# Substitutions in a nanobody modelled against adenosylcobinamide kinase

The target was adenosylcobinamide kinase from Bacillota, an enzyme of vitamin B12 biosynthesis; the sequence used may represent one domain of it.

Target sequence: MKLIIGGAFQGKKAYASQRYHLKLEDWKDGETCKKEELYTAAAVCNFHKLLRRMLQAGENISEIPDILREQNSDIILVTDEVGYGIVPMEREEREWREGCGRVCTVLAAQSEEVIRVCCGIGKKLK

Starting nanobody (VHH) sequence: DVQLVESGGGLVQPGGSLRLSCAASESAFSGNAMAWYRQGPGEQRELVAVIAGLGFTRYADSVKGRFTISRDNAKNMVYLLMSNLRPEDTAVYYCNRLRQEPWGQGTQVTVSS

A model of the two together, with the target as the first chain:
């Protein structure tokens, strides 16, 4: 598993595509893809948005790391680091920020490589 | 140590069938989604089918309804049953984890009258 993180609009998807030689067809978009597409995708961008949609549907996102370890342990995930800036007042937004943090912490532990991208430049954290 | 051995290729007529086999090392197989790729003459390697660790599948549009991927987790085997073969299915077929090195030698499938 590879985990690519950073702020919004930092060029994370482009960075991952170049580093791992991914074609356009290798990508699923977490904004629109189904959860089941995680099982067979080479790469997923906007992973934080998939987690948001799952939470909004009442689904348990804490299962995702185990599912990926059993089903598709080589997946490449690209996600925004949710939780920077002002803590939101709304409960759903707080739950999403906390959920992303917990899931990504477990995924980072499972990943063979974790890279933070800032302004198109990758820094290897792991 | 990652090892991948493809077999079962051959020469078939259009409309024919073949079953490809892949023997994978434990390190390549366990917990991984497994895939078949193919590479035609002068072409880049393209994804054909994917099977998740517990059996969920996905296919390229060009092979949907004609090809079936399967796996035997007890034997670390991946299979590709190809039916209704067409000349455009002519390629070297490879099994692997998704977008990972190393690659096996592949198995040649030739569909010709």
């Amino acid at each position: 598993m590879k985990l690519i993180i950073g702020g919004a609009f930092q060029g994370k998807k482009a960075y991952a595509s170049q580093r791992y030689h991914l074609k356009l067809e290798d990508w699923k978009d977490g904004e629109t893809c189904k959860k089941e597409e995680l099982y067979t995708a080479a790469a997923v961008c906007n992973f934080h948005k998939l987690l948001r949609r799952m939470l909004q549907a009442g689904e348990n996102i804490s299962e995702i790391p185990d599912i990926l370890r059993e089903q598709n342990s080589d997946i490449i995930l690209v996600t925004d680091e949710v939780g920077y800036g002002i803590v939101p007042m709304e409960r759903e937004e707080r739950e999403w920020r906390e959920g992303c943090g917990r899931v990504c912490t477990v995924l980072a532990a499972q990943s063979e490589e974790v890279i933070r991208v800032c302004c198109g430049i990758g820094k290897k954290l792991k | 140590d990652v090892q991948l051995v493809e077999s079962g290729g051959g020469l078939v007529q259009p409309g024919g069938s073949l079953r490809l086999s892949c023997a994978a090392s434990e390190s390549a197989f366990s917990g991984n989604a497994m895939a078949w790729y193919r590479q035609g003459p002068g072409e880049q390697r393209e994804l054909v089918a994917v099977i998740a660790g517990l059996g969920f599948t996905r296919y390229a549009d060009s092979v949907k309804g004609r090809f079936t991927i399967s796996r035997d987790n007890a034997k670390n085997m991946v299979y590709l049953l190809m039916s209704n073969l067409r000349p455009e299915d002519t390629a070297v077929y490879y099994c692997n984890r998704l977008r990972q090195e190393p690659w096996g030698q592949g198995t040649q499938v030739t569909v010709s009258s």

Residues are numbered sequentially along each chain, not by an antibody scheme. The site on the target included the helical residues Asp26, Glu36, Tyr39, Thr40, Glu70 and Gln71, the strand residue Lys28, and the loop residues Lys23, Ala42 and Asn72 to Asp74. In the starting design, the nanobody's CDR1 lay along Gln71 to Asp74, CDR2 met Tyr39, Thr40 and Gln71, and CDR3 reached Asp26, Ala42 and Asp74.

All structures and the effects of all substitutions were computed by structure prediction, not measured. Each mutant was made from and compared with the template, the best design up to that point, beginning with the starting nanobody.

## 1. G31D/R58Y

G31D/R58Y ranked far worse and yielded no reliable pose. In the template, the backbone of CDR1 Gly31 hydrogen-bonded to target Ser73, while CDR2 Arg58 hydrogen-bonded to target Thr40 despite lying near the positive Lys28. Tyrosine may not reproduce those bonds, and aspartate added negative charge near an acidic stretch, but neither effect was isolated.

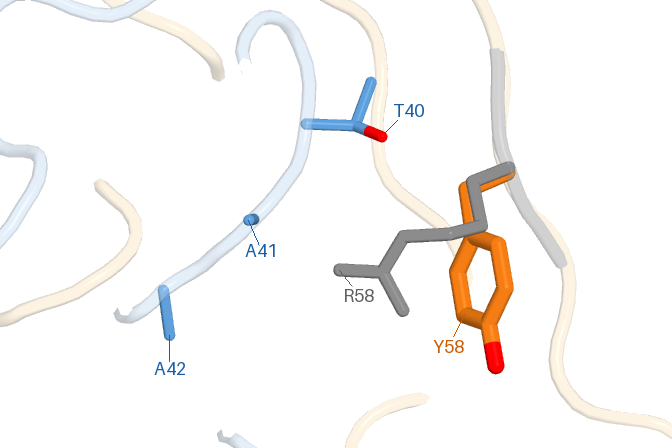
R58Y near target Thr40, Ala41 and Ala42, with the mutant laid onto the earlier pose (old side chain gray, new one orange, target residues blue). The close-ups each come from a single predicted structure, whose polar contacts are dashed; only those that persist from model to model count as bonds in the text.

## 2. A52Q/L98M

Predicted affinity fell sharply with A52Q/L98M, and the mutant could not be placed with confidence. CDR2 Ala52 had fitted against target Tyr39 and Gln71, and CDR3 Leu98 against target Ala42. Glutamine may have been too large for the alanine's space, although methionine could also have contributed.

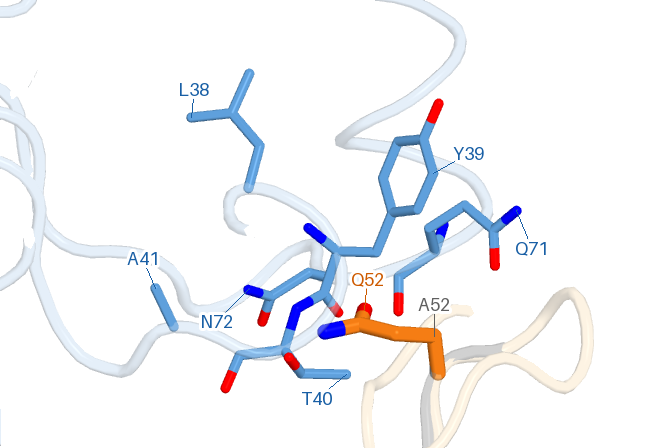
A52Q near target Tyr39, Thr40, Gln71 and Asn72, with the mutant superimposed on the earlier pose.

## 3. N32R

N32R ranked better and became the template. Asn32 in CDR1 had hydrogen-bonded to target Ser73 and rested against Asp74. Arginine gave up the Ser73 bond but formed a salt bridge with Asp74, while the nanobody's Arg97 lost its own bridge to that residue. Position 32 thus appeared better placed to supply the aspartate with a positive partner.

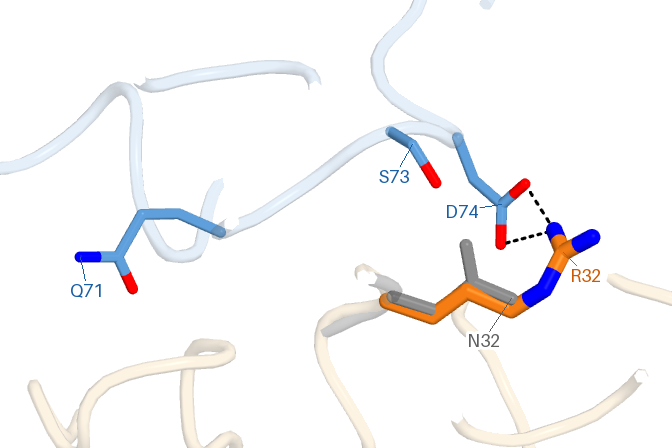
N32R beside target Gln71, Ser73 and Asp74.

## 4. A52S/F56T

A52S/F56T left predicted affinity essentially unchanged, and the template was kept. In CDR2, Ser52 preserved the alanine's packing and added a hydrogen bond to target Gln71, while Thr56 touched target Tyr39 as phenylalanine had. The nanobody's Gly53 and Leu54 each lost a backbone hydrogen bond to Gln71, which may have offset the gain.

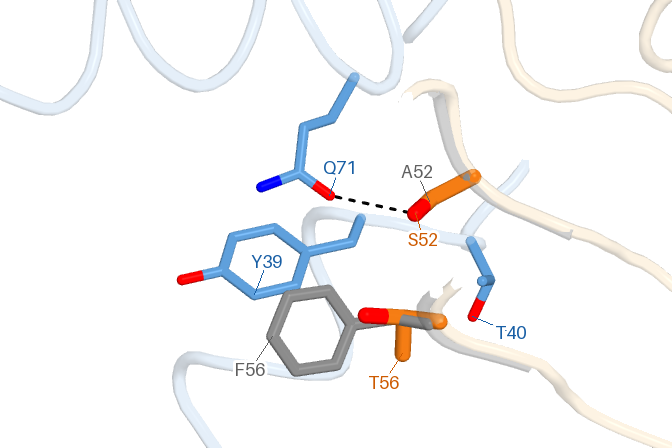
A52S/F56T with target Tyr39, Thr40 and Gln71.

## 5. R32N/R99Y

R32N/R99Y was expected to hurt binding severely, and no dependable pose emerged. The substitutions removed the salt bridges from Arg32 to target Asp74 and from CDR3 Arg99 to target Asp26. Because the starting design had formed an interface with Asn32, suspicion fell mainly on the uncharged Tyr99.

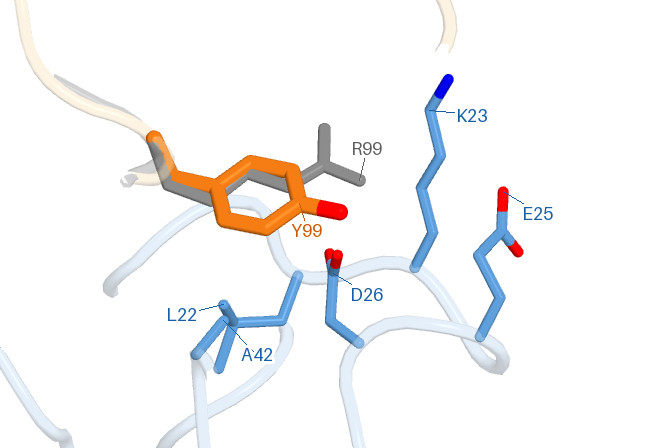
R99Y near target Lys23, Glu25, Asp26 and Ala42, with the mutant laid onto the earlier pose.

## 6. V50I

V50I ranked worse. Isoleucine at this CDR2 position lay against target Thr40 just as valine had, but the nanobody's Arg58 lost its hydrogen bond to the Thr40 backbone. The extra methylene group may have crowded a spot shared by the two side chains.

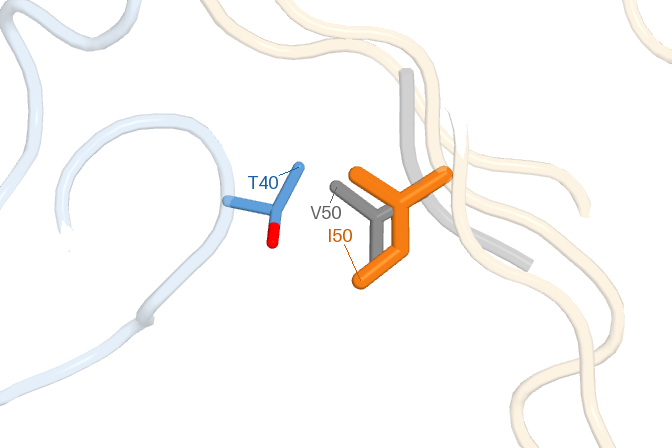
V50I next to target Thr40.

## 7. G53Q/F56T

With G53Q/F56T, predicted affinity dropped steeply. Gln53 kept the glycine's main-chain pairing with target Gln71, and Thr56 contacted target Tyr39 and Thr40. However, the other backbone bond from position 53 to Gln71 disappeared, as did that from Leu54 and the packing of Ala52 on Gln71. A new bridge from Arg99 to target Glu25 did not compensate. Since Thr56 had been tolerated alongside Ser52, replacing the glycine was the likelier cause.

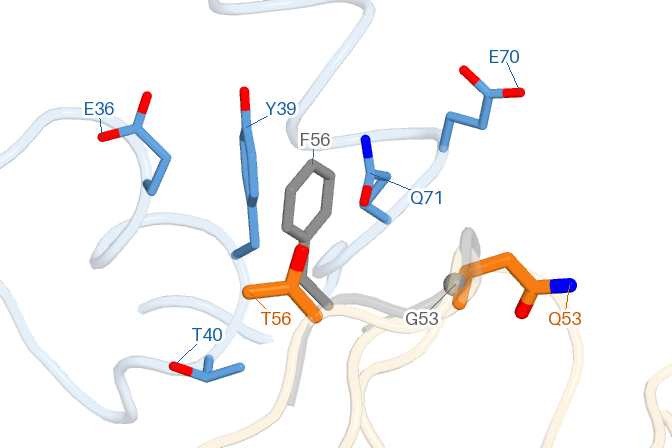
G53Q/F56T among target Glu36, Tyr39, Thr40, Glu70 and Gln71.

## 8. R32N/F56S

R32N/F56S ranked far below the template, with its placement left uncertain. Asn32 gave up the salt bridge to target Asp74, and serine replaced the ring that had leaned on target Tyr39. The mutant differed from the starting design only at position 56, suggesting that serine offered Tyr39 too little surface.

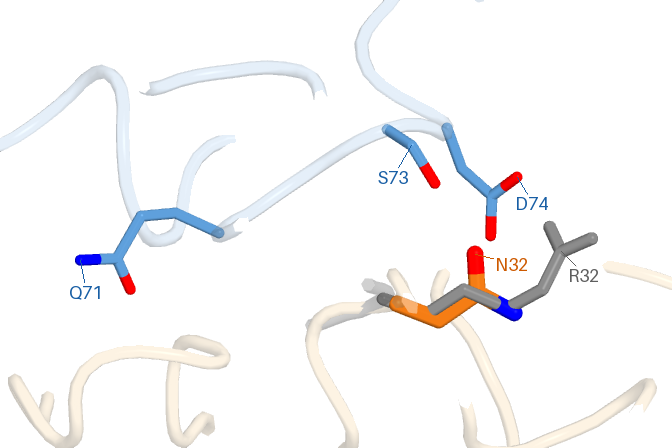
R32N near target Gln71, Ser73 and Asp74, with the mutant superimposed on the earlier pose.

## 9. R97I

R97I was expected to hurt binding. Arg97 in CDR3 only grazed target Asp74 in the template, and isoleucine did likewise. Elsewhere, Leu54 gained contact with target Glu70, and Arg99 moved away from target Lys23 and touched Ala42. These contacts did not explain the decline, though losing positive charge near Asp74 may have mattered.

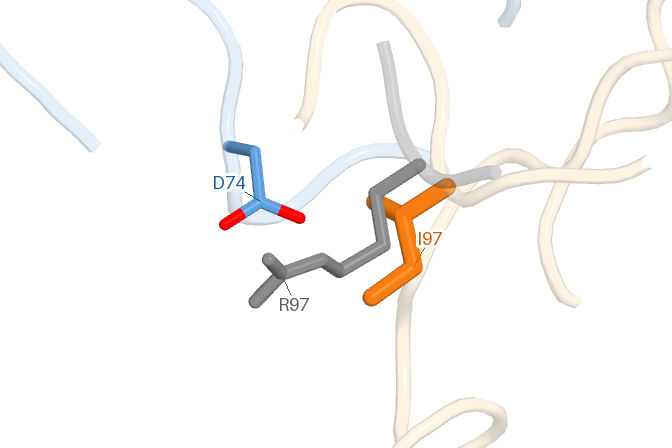
R97I with target Asp74.

## 10. L54K/F56H

Predicted affinity rose with L54K/F56H, and both CDR2 substitutions were carried forward in the new template. Lys54 retained the leucine's packing and backbone bond to target Gln71 and added a salt bridge to target Glu70. His56 kept a ring against target Tyr39. Ala52 lost contact with Gln71, and Gly53 retained only its main-chain pairing with it. The new charge pair was a plausible source of the gain, but the two substitutions were not separated.

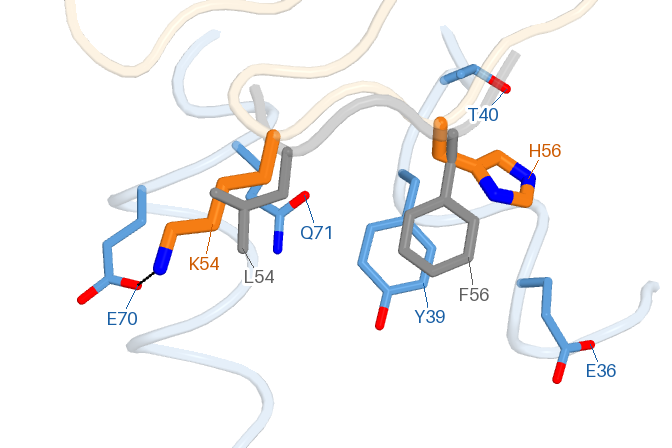
L54K/F56H among target Glu36, Tyr39, Thr40, Glu70 and Gln71.

## 11. G31Q

G31Q ranked about level with the template and was not adopted. Glutamine preserved the glycine's backbone bonds to target Asn72 and Ser73 and reached target Glu70, while Arg99 gained a bridge to target Glu25. Against this, hydrogen bonds from the Lys54 backbone to target Gln71 and from Gln100 to target Asp74 were lost. Position 31 apparently had room for a neutral side chain, without net benefit.

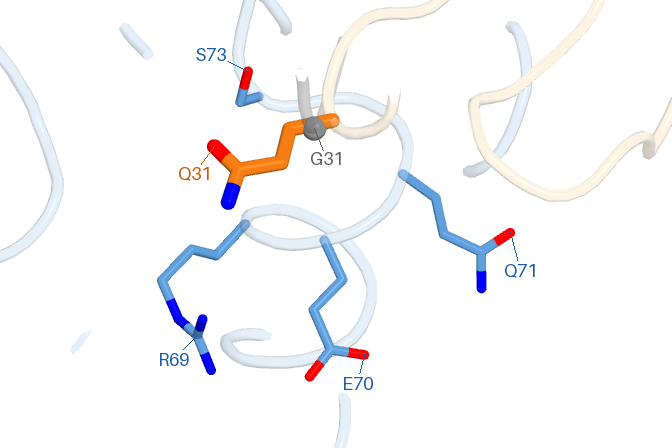
G31Q beside target Arg69, Glu70, Gln71 and Ser73.

## 12. T57L

T57L lowered predicted affinity. Both threonine and leucine at this CDR2 position made only marginal contact with target Thr40. The nanobody's Gln100 lost its hydrogen bond to target Asp74, but that had also happened with G31Q at no net cost, so the contacts left the result unexplained.

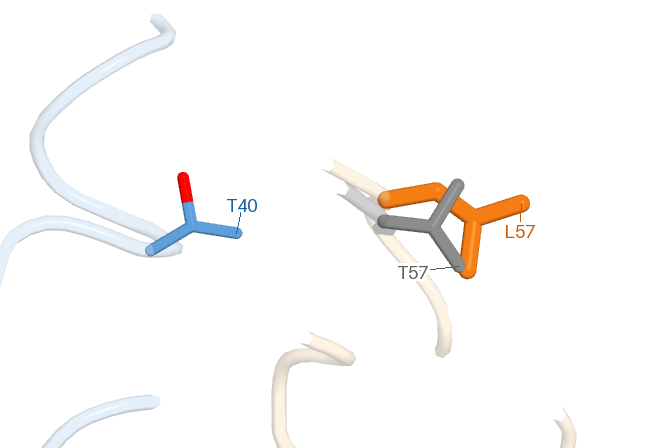
T57L near target Thr40.

## 13. K54T

K54T ranked far worse. Threonine still touched and hydrogen-bonded to target Gln71, but the lysine's backbone bond to that residue and its salt bridge to target Glu70 were gone. This single substitution supported the inference that a long, positive side chain suited position 54 better than a short, neutral one.

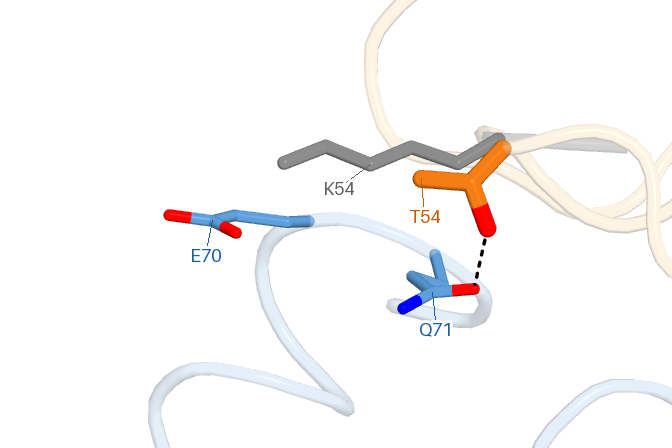
K54T with target Glu70 and Gln71.

## 14. R99Q/Q100L

A large fall in predicted affinity followed R99Q/Q100L. In CDR3, Gln99 reduced the arginine's salt bridge with target Asp26 to a hydrogen bond, and Leu100 touched target Asp74 without the glutamine's hydrogen bond. Framework Gln44 also lost its bond to target Lys23, and Arg58 its packing on target Thr40. Both aspartates were left with less suitable partners, so either substitution could have contributed.

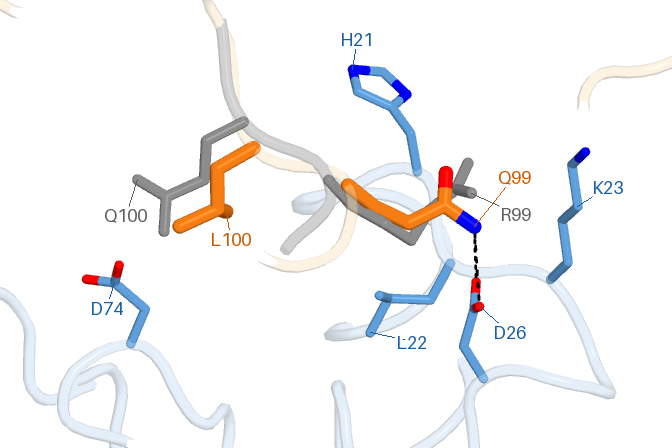
R99Q/Q100L near target Lys23, Asp26 and Asp74.

## 15. G53Y/R99D

G53Y/R99D was expected to hurt binding greatly and gave no trustworthy pose. Tyrosine put a bulky ring where Gly53 had paired its backbone with target Gln71, and aspartate reversed the charge that had bridged to target Asp26. Crowding and repulsion were both plausible, and their shares could not be assigned.

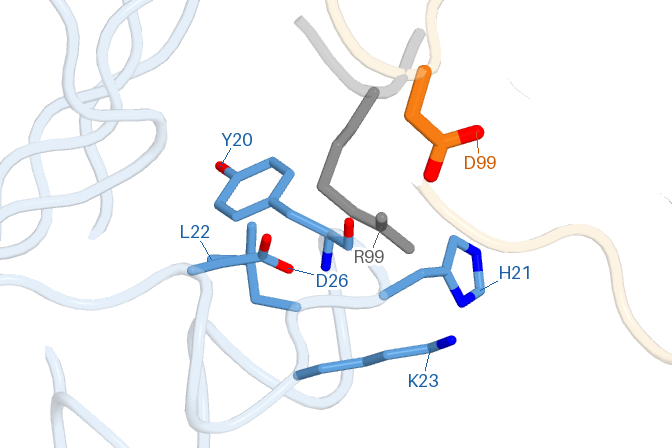
R99D near target His21, Leu22, Lys23 and Asp26.

## 16. G53V

On its own, G53V ranked far worse. Valine touched target Gln71 but lost the glycine's main-chain bond to it. The disruption spread to CDR1, where Gly31 and Ala33 lost their backbone bonds to target Asn72 and Gln71, respectively, and Ala33 no longer lay against Asn72. Arg58 gained contact with target Lys28. Together with the glutamine and tyrosine mutants, this suggested that the close fit depended on glycine's small size or backbone flexibility.

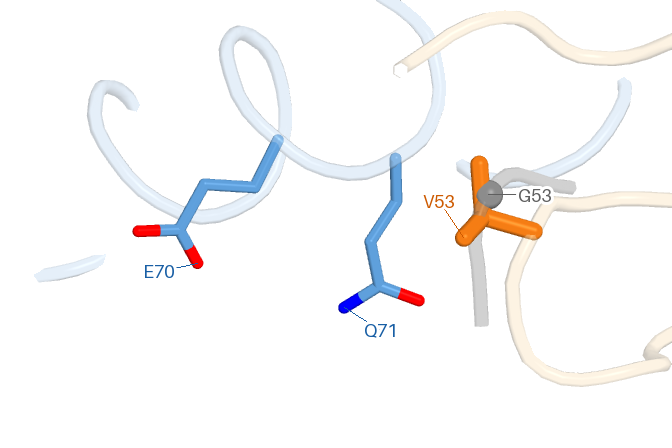
G53V beside target Glu70 and Gln71.

## 17. R99E

R99E caused a steep drop in predicted affinity, leaving no convincing pose. Arg99 had bridged to target Asp26 while lying near the positive Lys23. Glutamate might have complemented that lysine, but would have repelled the aspartate. Consistent with every other mutant at position 99, pairing with Asp26 appeared to be the more important interaction.

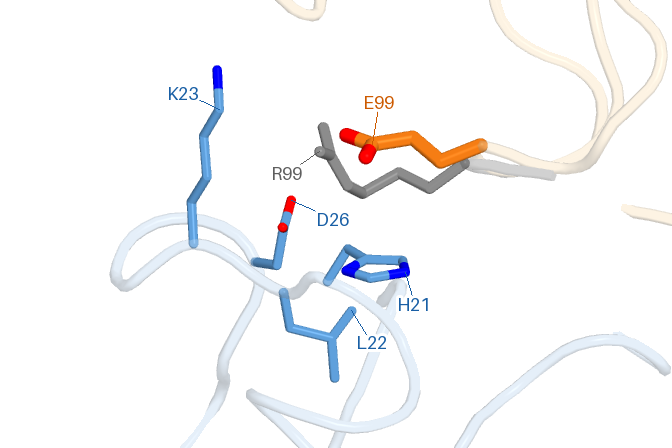
R99E near target His21, Leu22, Lys23 and Asp26, with the mutant laid onto the earlier pose.

## 18. R32Y

R32Y ranked well below the template, a large loss. Arg32 had packed against target Asp74 and formed a salt bridge with it, whereas tyrosine scarcely reached it. Arg58 and Arg99 moved away from target Lys28 and Lys23, and Arg99 touched target Ala42, but these shifts did not make up the difference. As with asparagine, the missing positive charge was the likely drawback.

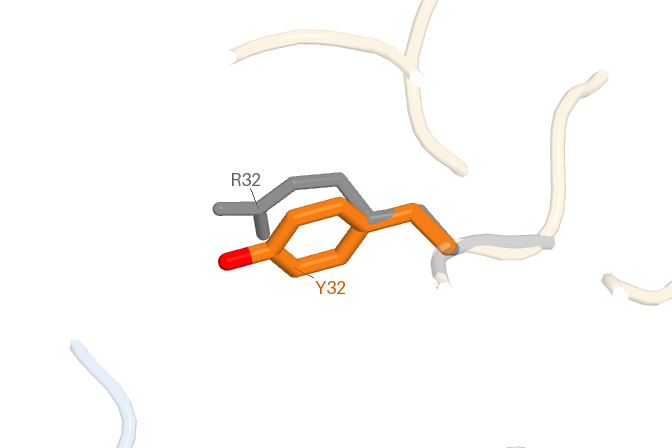
R32Y with the old binder laid onto the new pose, where no target residue was close enough to be drawn.

## The best design and what the target favors

The best design was mutant 10, which carried N32R/L54K/F56H. It ranked far better than the starting nanobody, and its predicted interface was moderately confident.

Final sequence: DVQLVESGGGLVQPGGSLRLSCAASESAFSGRAMAWYRQGPGEQRELVAVIAGKGHTRYADSVKGRFTISRDNAKNMVYLLMSNLRPEDTAVYYCNRLRQEPWGQGTQVTVSS

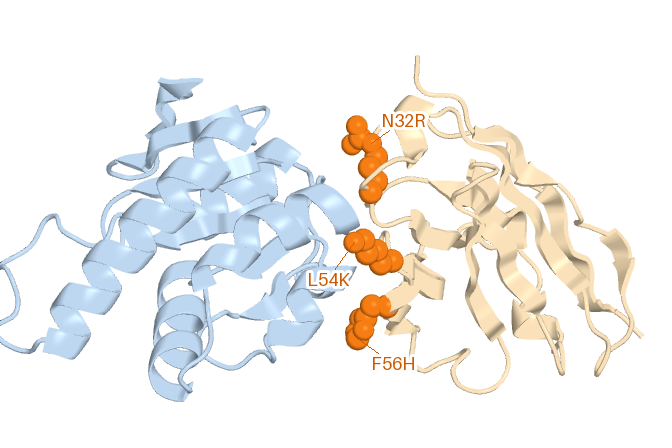
The whole final complex, with the target pale blue, the nanobody pale orange and the side chains that differ from the start as orange spheres.

The predictions favored long, positive side chains facing the target's acidic residues: Arg32 at Asp74, Lys54 at Glu70 and Arg99 at Asp26. They also favored glycine at position 53, which appeared to let CDR1 and CDR2 form backbone bonds along target Gln71 to Ser73. Around target Tyr39 and Thr40, the best design used a small residue at 52, valine at 50, the hydrogen-bonding Arg58 and a ring at 56, although threonine at 56 was tolerated alongside Ser52. Leu98 against target Ala42 and Gln100 at target Asp74 completed the CDR3 contacts, but neither was tested alone.

The predictions argued against removing or reversing any of the key positive charges, placing a larger residue at 53, or enlarging Val50. They also favored keeping Thr57 and Arg97, even though both made little direct contact with the target.